# Designing a nanobody against an NmrA-like protein

The target was an NmrA-like family protein from Streptomyces, possibly just one domain of it.

Target sequence: MLRPSSFAANSLGWAAAVRAGEPVPNLTGDGASGVIDPHDIAEVAVAALLDAGHGGRTYTLTGPEAISVPGQAAVLAAVLGRPVGTRDLTPDEARTFLRTVWGFDDTRADHALAGMRYVRDGGNALVTEDVPRVLGRPARSFRQWAEDHQGAFRAA

Starting nanobody: QVKLEESGGGSVQTGGSLRLTCAASGRTDSILLIGWFRQAPGKEREFVSGIIWSNGRKGYADSVKGRFTISRDNAKNTVDLQMNSLKPEDTAIYYCAALALTRGVNIYELDAYWGQGTQVTVSS

Here is the predicted structure of the unmutated complex.
């Protein structure tokens, strides 16, 4: 079983704001996550499918570091060579954002807010060695992911 | 959402060759991995081969190594499985599958998508 942490690709939801020079909405405060590059998920999946020694195991897949939304913004700023700001949302603002921008009904918004509170409170700050153990190399960092995907954050 | 369609199945004699094609459509930019699975009658579905979409890295089950070759064509969004030196044991329904990041509203989720399957029959 593969249990990935927060996907680096989720930061693509910020692409329009970053291109416009607008602050990234931060719903999780200083809460850090072991952000995983989806590429490593695919590589672990292939390795697990090919090797009987991986059968029956549960893998918790993280990147090499716990990194917050402001931390990710700082990485994007470095990669792009320009400032990338964040704006912390209050709980009321986060609910409004989820309902109006993401289109969630009340039930889905409540569920998402609970997950974001879990992250905000440090519940998702776990970093494991499962990616390097399976792949024989370091997990890809958020910076490596951002370098590969920087085109999404630049003006057309 | 990703949609997968297999083609190229059929019947051949032992030692023959077939080429399977998996055509991906829909949100193909979200694909992380495409692979082939097979299921013989009375057996569990088993992994055959896979290719990582971003870098083309390939994996093969031991039972097909050296006989099967997986390849992709990014322009056509297809993945082919060239099957050479076929044996009766290779008789199965072959399924194309994709692991993809599916976007809900602004949040990615990891999902698997399956084709309908194509029959491969290898006779003595």
């Amino acid at each position: 079983m593969l249990r990935p942490s927060s996907f680096a690709a989720n930061s693509l939801g910020w692409a329009a704001a970053v291109r416009a020079g607008e602050p990234v909405p931060n719903l999780t405060g200083d809460g850090a996550s072991g952000v995983i590059d989806p590429h490593d998920i695919a590589e672990v999946a292939v390795a697990a499918l090919l090797d009987a020694g991986h059968g029956g195991r549960t893998y918790t897949l993280t990147g090499p570091e716990a990194i917050s939304v402001p931390g990710q913004a700082a990485v994007l700023a470095a990669v792009l060579g320009r400032p990338v700001g964040t704006r912390d949302l209050t709980p009321d603002e986060a609910r409004t954002f989820l309902r109006t921008v993401w289109g969630f009904d009340d039930t889905r918004a409540d569920h998402a807010l609970a997950g974001m509170r879990y992250v905000r409170d440090g519940g998702n700050a776990l970093v494991t060695e499962d990616v390097p153990r399976v792949l024989g190399r370091p997990a890809r960092s958020f910076r490596q992911w951002a370098e590969d995907h920087q085109g999404a954050f630049r003006a057309a | 959402q990703v949609k997968l369609e297999e083609s190229g199945g059929g019947s051949v004699q032992t030692g023959g060759s077939l080429r399977l094609t998996c055509a991906a459509s829909g949100r193909t930019d979200s694909i992380l991995l495409i692979g082939w699975f097979r299921q013989a009658p009375g057996k569990e579905r088993e992994f055959v081969s896979g290719i990582i979409w971003s870098n083309g890295r390939k994996g093969y089950a031991d039972s097909v190594k050296g006989r099967f070759t997986i390849s992709r064509d990014n322009a056509k969004n297809t993945v082919d499985l060239q099957m050479n030196s076929l044996k009766p044991e290779d008789t199965a329904i072959y399924y194309c599958a994709a692991l993809a990041l599916t976007r809900g509203v602004n949040i990615y989720e990891l999902d698997a998508y399956w084709g309908q399957g194509t029959q491969v029959t290898v006779s003595s």

The site centered on a helix running from the target's Pro38 to Leu50, with a second patch around Phe7, Asn10 and Trp102. The nanobody met the helix mainly with CDR1, CDR2 and two framework phenylalanines, and the patch with CDR3. Numbering is sequential along each chain, not by an antibody scheme.

All structures and binding effects here were computed, not measured. Each mutant was built on, and compared with, the best design so far, called the working design.

## CDR3 and its neighboring loops

V105Y/L110D changed the binder's Val105, which lay against the target's Trp102 and Phe104, and Leu110, which touched Ile41. The predicted effect was negative. Neither new residue kept a steady contact, the nanobody shifted, and its Tyr108 lost a backbone hydrogen bond to the target's Asn10. Aspartate probably suits greasy Ile41 poorly, though the tyrosine may share the blame.

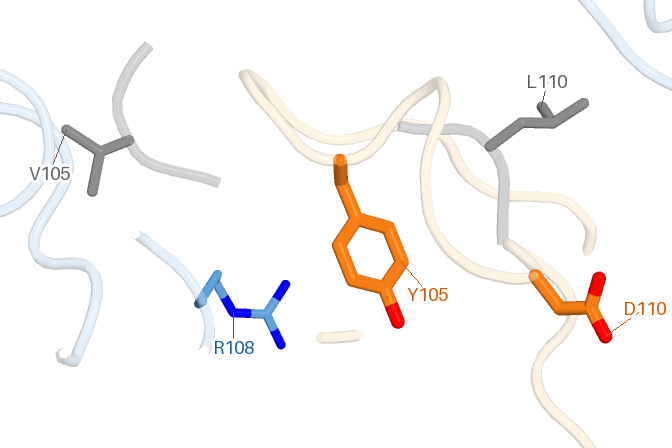
V105Y/L110D near the target's Arg108, with the old binder overlaid on the new pose, old side chains in gray, new ones in orange and target residues in blue. These views use one predicted model apiece and draw its polar contacts as dashes; the text follows the consensus of the predictions, so the two can differ.

I52Y/N106M replaced Ile52, seated on the target's Ala42, Glu43 and Val46, and Asn106, which met Trp102. The predicted effect was strongly negative, and no reliable binding arrangement emerged. A tyrosine may be too large to fit against the helix, but it was not tested alone.

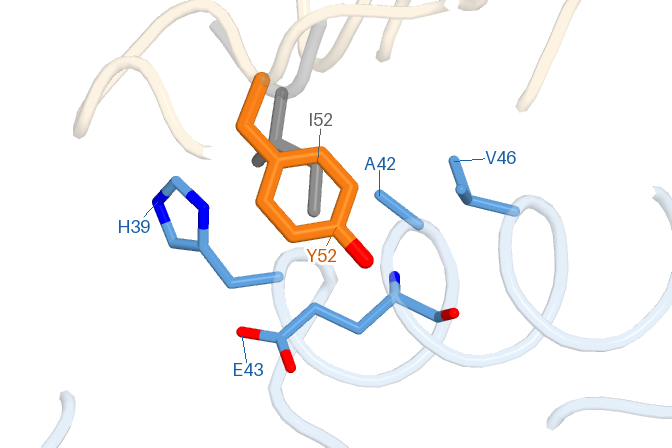
I52Y beside the target's His39, Ala42, Glu43 and Val46.

Y108R/L110D altered Tyr108, which covered the target's Phe7, Ala9 and Asn10, and again Leu110 at Ile41. This mutant had a large negative predicted effect and could not be placed with confidence. Two new charges on a mostly nonpolar surface are a plausible cause.

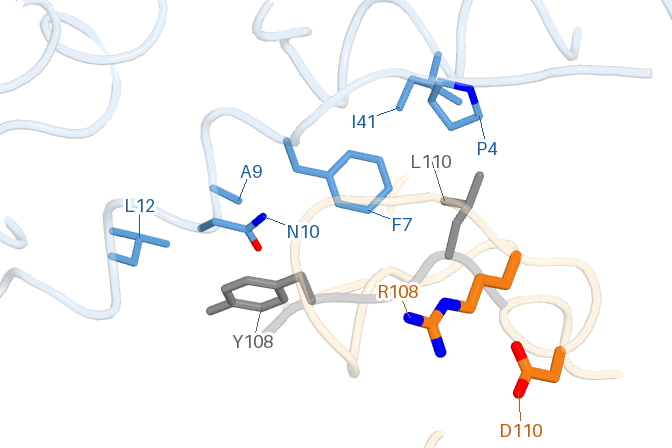
Y108R/L110D overlaid on the earlier pose, near the target's Phe7, Ala9, Asn10 and Ile41.

L33P/Y108Q paired another edit of that tyrosine with one at Leu33, which rested on the target's Ala42. Again the predicted effect was heavily negative, leaving the pose uncertain. Proline may have distorted CDR1, although the glutamine's share is unknown.

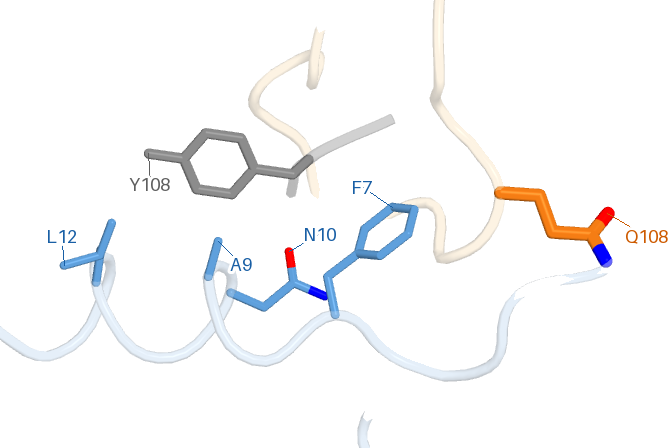
Y108Q overlaid on the earlier pose, near the target's Phe7, Ala9, Asn10 and Leu12.

## CDR2 along the helix

I52L moved a branch on the side chain spanning the target's Ala42, Glu43 and Val46. Its predicted effect was negative. Leucine no longer reached Val46, and the binder's Asn55 lost its hydrogen bond to Glu43, while Leu110 picked up Phe7. The altered shape may have unsettled CDR2 in this design.

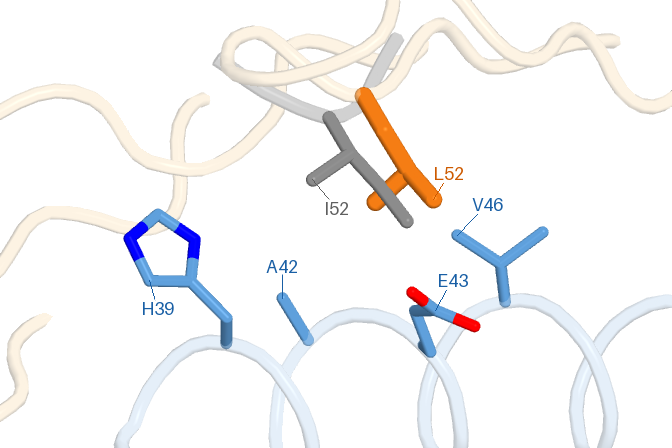
I52L against the target's Ala42, Glu43 and Val46.

S54K replaced a serine that hydrogen-bonded to the target's His39. The predicted effect was positive, and this became the working design. The lysine lay along His39 and formed a salt bridge with the target's Asp148. That pairing apparently outweighed the like charge of the target's nearby Arg140.

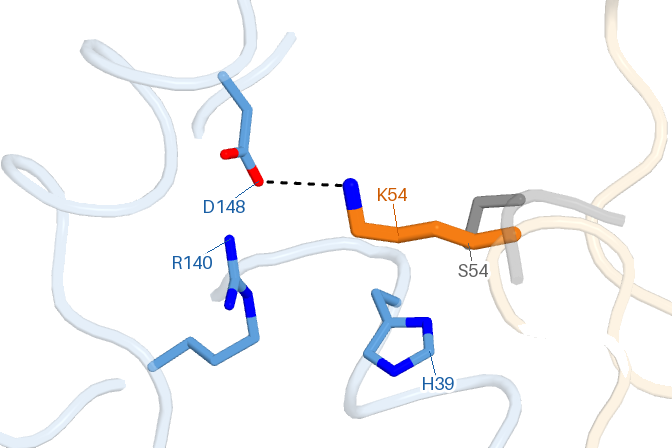
S54K among the target's His39, Arg140 and Asp148.

## Around Asn10, Trp102 and Pro38

N106G/I107L edited Asn106, which leaned on the target's Trp102, and Ile107, which by then only brushed Asn10. The pair had a positive predicted effect and was carried forward. Gly106 hardly met Trp102, but Leu107 settled against both Trp102 and Asn10. Glycine's flexibility may have helped leucine bridge them, though neither edit was isolated.

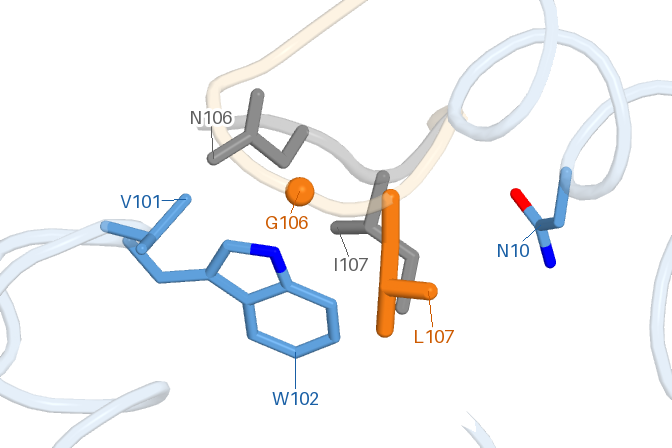
N106G/I107L near the target's Asn10, Val101 and Trp102.

V105A/Y108A trimmed Val105, now just grazing the target's Trp102, and Tyr108, which lay on Ala9 and Leu12 and bonded through the backbone to Asn10. The predicted effect was neutral, so the working design stood. Ala108 kept that bond, Ala105 met Trp102 and Phe104, and the binder's Arg103 reached Leu12, while Leu107 left Asn10. The ring seemed dispensable here, perhaps because other contacts compensated.

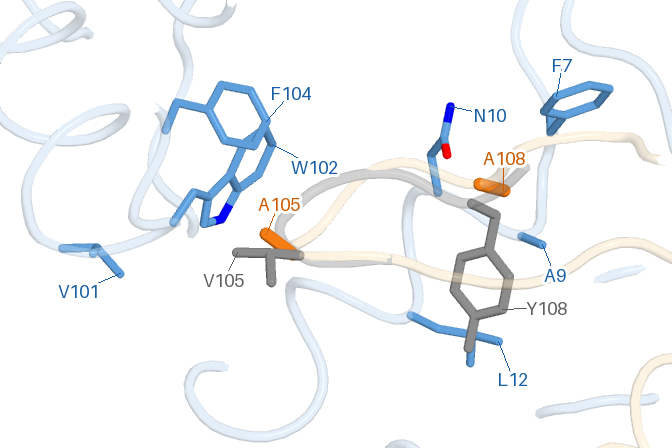
V105A/Y108A near the target's Ala9, Asn10, Leu12, Trp102 and Phe104.

L32F/L99G enlarged Leu32, which sat on the target's Pro38, and stripped Leu99, which skimmed Ala42. A sharply negative predicted effect followed, with no trustworthy pose. Phenylalanine may have crowded Pro38, or glycine may have loosened the base of CDR3.

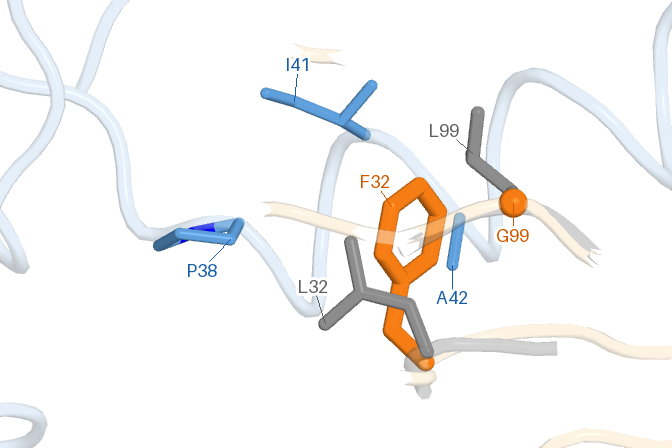
L32F/L99G overlaid on the earlier pose, near the target's Pro38, Ile41 and Ala42.

## The helix from His39 to Val46

R57N/L110I changed Arg57, salt-bridged to the target's Glu43, and Leu110, resting on Ile41. The predicted effect was negligible, and the edits were not kept. Asn57 scarcely reached Glu43, whereas Ile110 touched both Ile41 and Phe7. Either the salt bridge mattered little or the added nonpolar contact offset its loss.

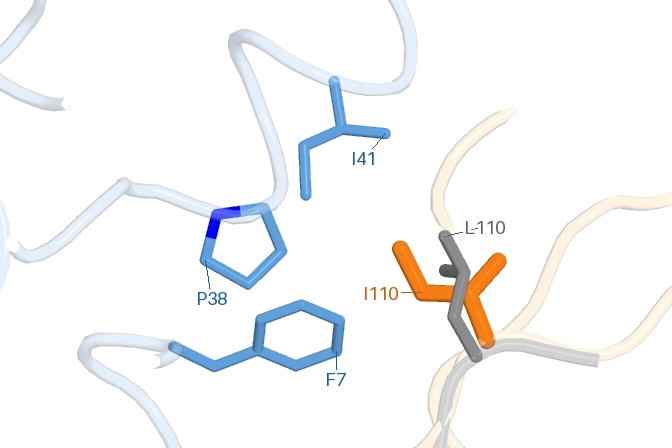
L110I beside the target's Phe7, Pro38 and Ile41.

K54Y/N55G replaced Lys54, which engaged the target's His39 and Asp148, and Asn55, hydrogen-bonded to Glu43. The predicted effect came out negative. Tyrosine only grazed His39 and glycine made no lasting contact, so the loss of both polar links was the likely cost.

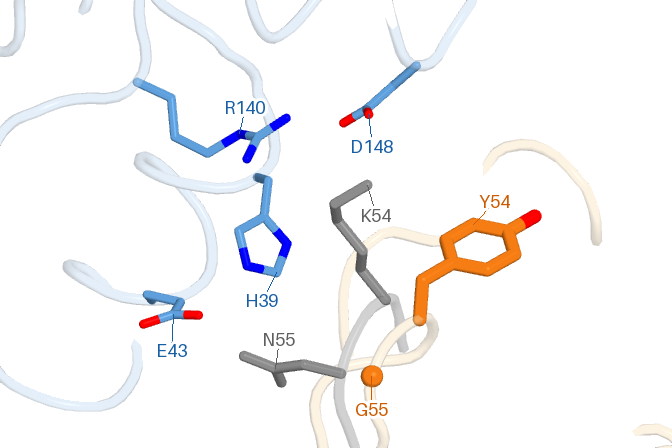
K54Y/N55G near the target's His39, Glu43, Arg140 and Asp148.

L33I/E109P edited Leu33, on the target's Ala42, and Glu109, at the fringe of Phe7. The predicted effect was negative, and large. Ile33 spread over Ala42, Ala45 and Val46, but Pro109 held no contact, the nanobody shifted, and its Lys54 left His39 and Asp148. Proline may have bent CDR3 enough to disturb the whole fit.

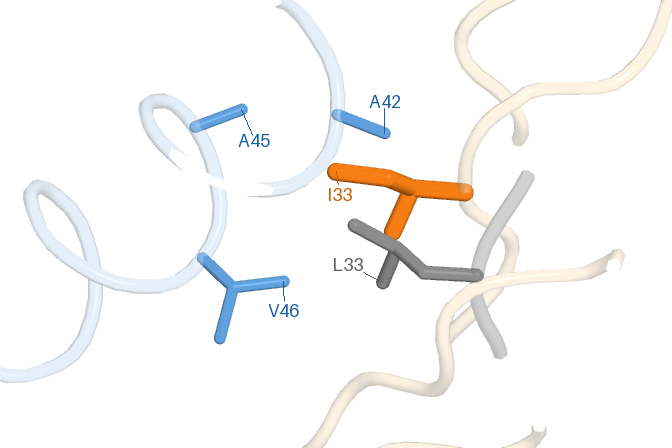
L33I against the target's Ala42, Ala45 and Val46.

L33I was then tried alone, at the same spot over the target's Ala42. Its predicted effect was negative, though less so than the pair's, suggesting that proline had added to the damage. Isoleucine kept Ala42 and gained Val46, so the contacts do not explain the decline.

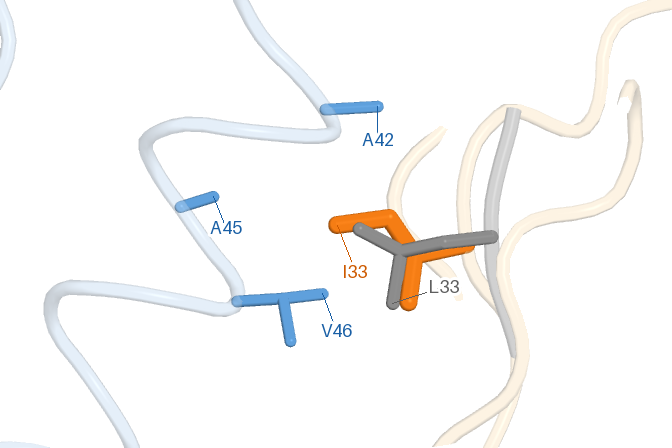
L33I alone, beside the target's Ala42, Ala45 and Val46.

## CDR3 from Phe7 to Leu12

L101V/Y108D shortened Leu101, which bridged the target's Phe7 and Pro38, and replaced Tyr108 over Ala9 and Leu12. The predicted effect was markedly negative. Valine reached only Pro38, aspartate kept just the backbone bond to Asn10, and the binder's Leu107 slipped off Asn10. Since alanine had been tolerated at 108, the new charge or the lost Phe7 contact seemed likelier causes than the missing ring.

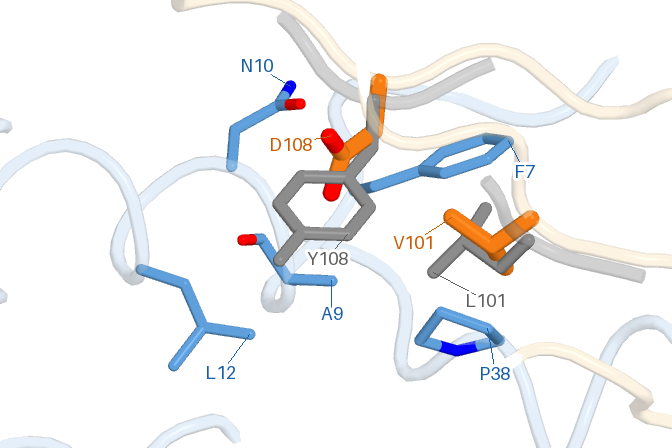
L101V/Y108D near the target's Phe7, Ala9, Asn10, Leu12 and Pro38.

E109D shortened a glutamate that lightly touched the target's Phe7. It had essentially no predicted effect and was set aside. Aspartate made the same faint contact, consistent with a side chain at the edge of the interface.

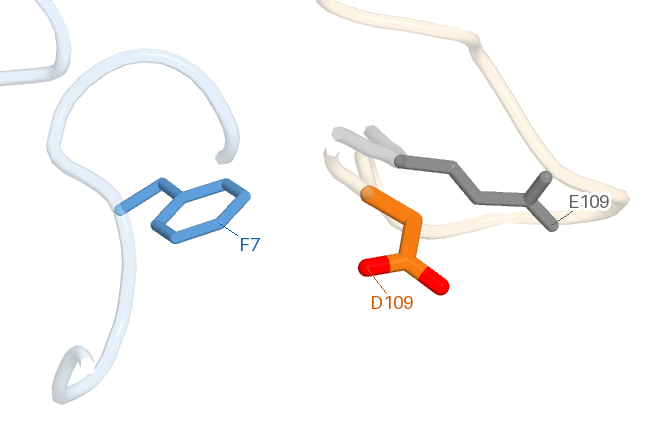
E109D next to the target's Phe7.

L107V/Y108W shrank Leu107, which spanned the target's Asn10 and Trp102, and enlarged Tyr108 over Ala9 and Leu12. For this mutant the predicted effect was negative. Tryptophan covered Ala9, Asn10 and Leu12 and added a hydrogen bond to the Ala9 backbone, but valine retained only Trp102. The shorter reach at 107 may have cost more than the larger ring supplied.

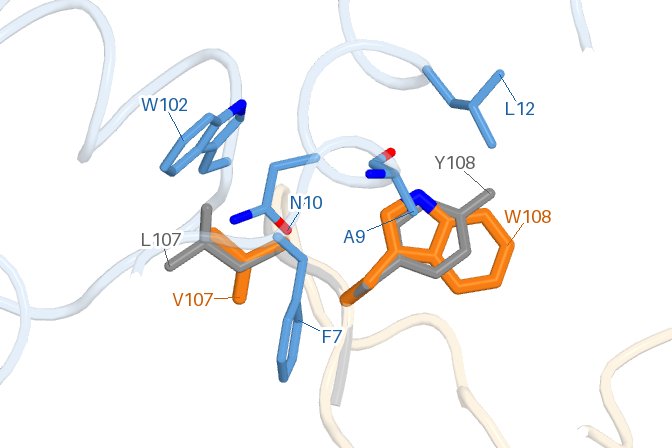
L107V/Y108W near the target's Ala9, Asn10, Leu12 and Trp102.

## Near Val46 and Leu50

S30G/G59A changed Ser30, which had no steady target contact, and Gly59, which skimmed the target's Val46 and Leu50. The predicted effect was positive, making this the working design. Both positions touched about as little as before, while the binder's Ile52 took over Ala42 from Leu33. Subtle changes in loop shape may be responsible, as the contacts offer no clear explanation.

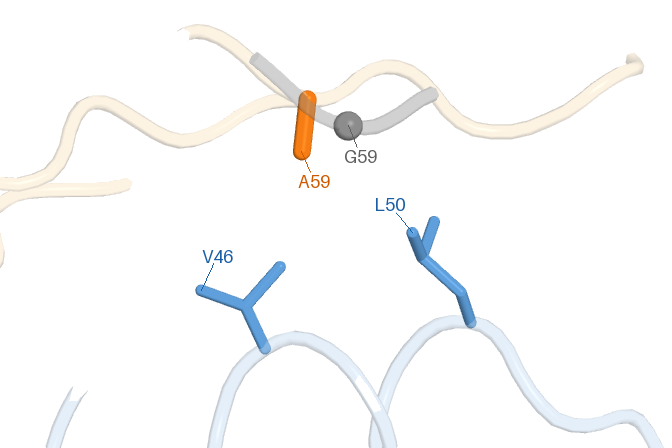
G59A near the target's Val46 and Leu50.

I52L was tried again in this background, where isoleucine lay on the target's Ala42, Glu43 and Val46. This time the predicted effect was neutral, and isoleucine stayed. Leucine again gave up Val46, but the binder's Asn55 kept its bond and Leu99 gained Ala42. The edit's cost appeared to depend on its surroundings.

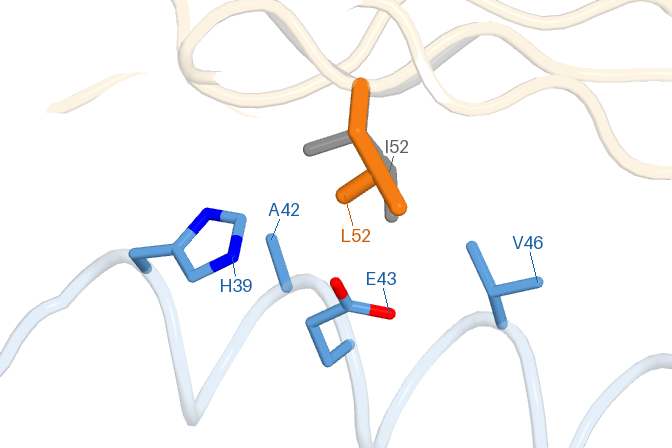
I52L in the later design, against the target's Ala42, Glu43 and Val46.

## The whole interface

The best design carried S30G/S54K/G59A/N106G/I107L. It was predicted to be far better than the start, with a confidently modelled interface.

Final nanobody: QVKLEESGGGSVQTGGSLRLTCAASGRTDGILLIGWFRQAPGKEREFVSGIIWKNGRKAYADSVKGRFTISRDNAKNTVDLQMNSLKPEDTAIYYCAALALTRGVGLYELDAYWGQGTQVTVSS

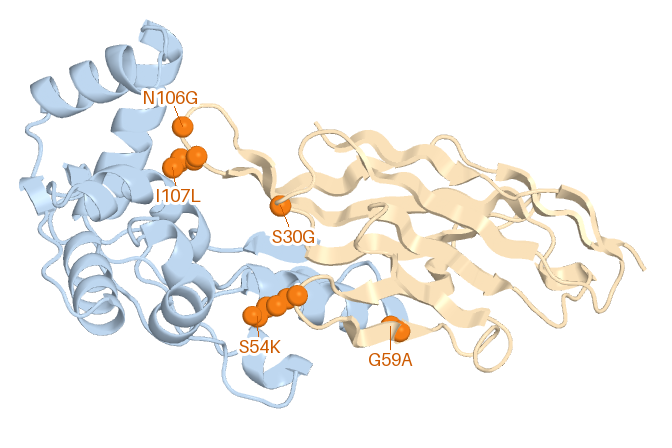
The final complex, with the target in pale blue, the binder in pale orange and side chains that differ from the start as orange spheres.

The predictions favored nonpolar cover along the target's helix: the binder's Leu32 on Pro38, Leu33 and Ile52 around Val46, and Phe37 and Phe47, never varied, at Leu49. Beside that strip, they favored a long, positively charged side chain at 54 reaching the target's Asp148. The binder's Asn55 and Arg57 paired with Glu43, though the arginine appeared replaceable.

In CDR3, they favored leucine at 101 between the target's Phe7 and Pro38, leucine at 107 across Asn10 and Trp102 with glycine before it, and leucine or isoleucine at 110 on Ile41. Position 108 bonded to Asn10 through the backbone and tolerated tyrosine or alanine.

They disfavored isoleucine at 33. They also disfavored mutants with charges at 108 or 110, prolines at 33 or 109, aromatic rings at 32 or 52, or valine at 101 or 107, although each of those warnings rests on paired edits.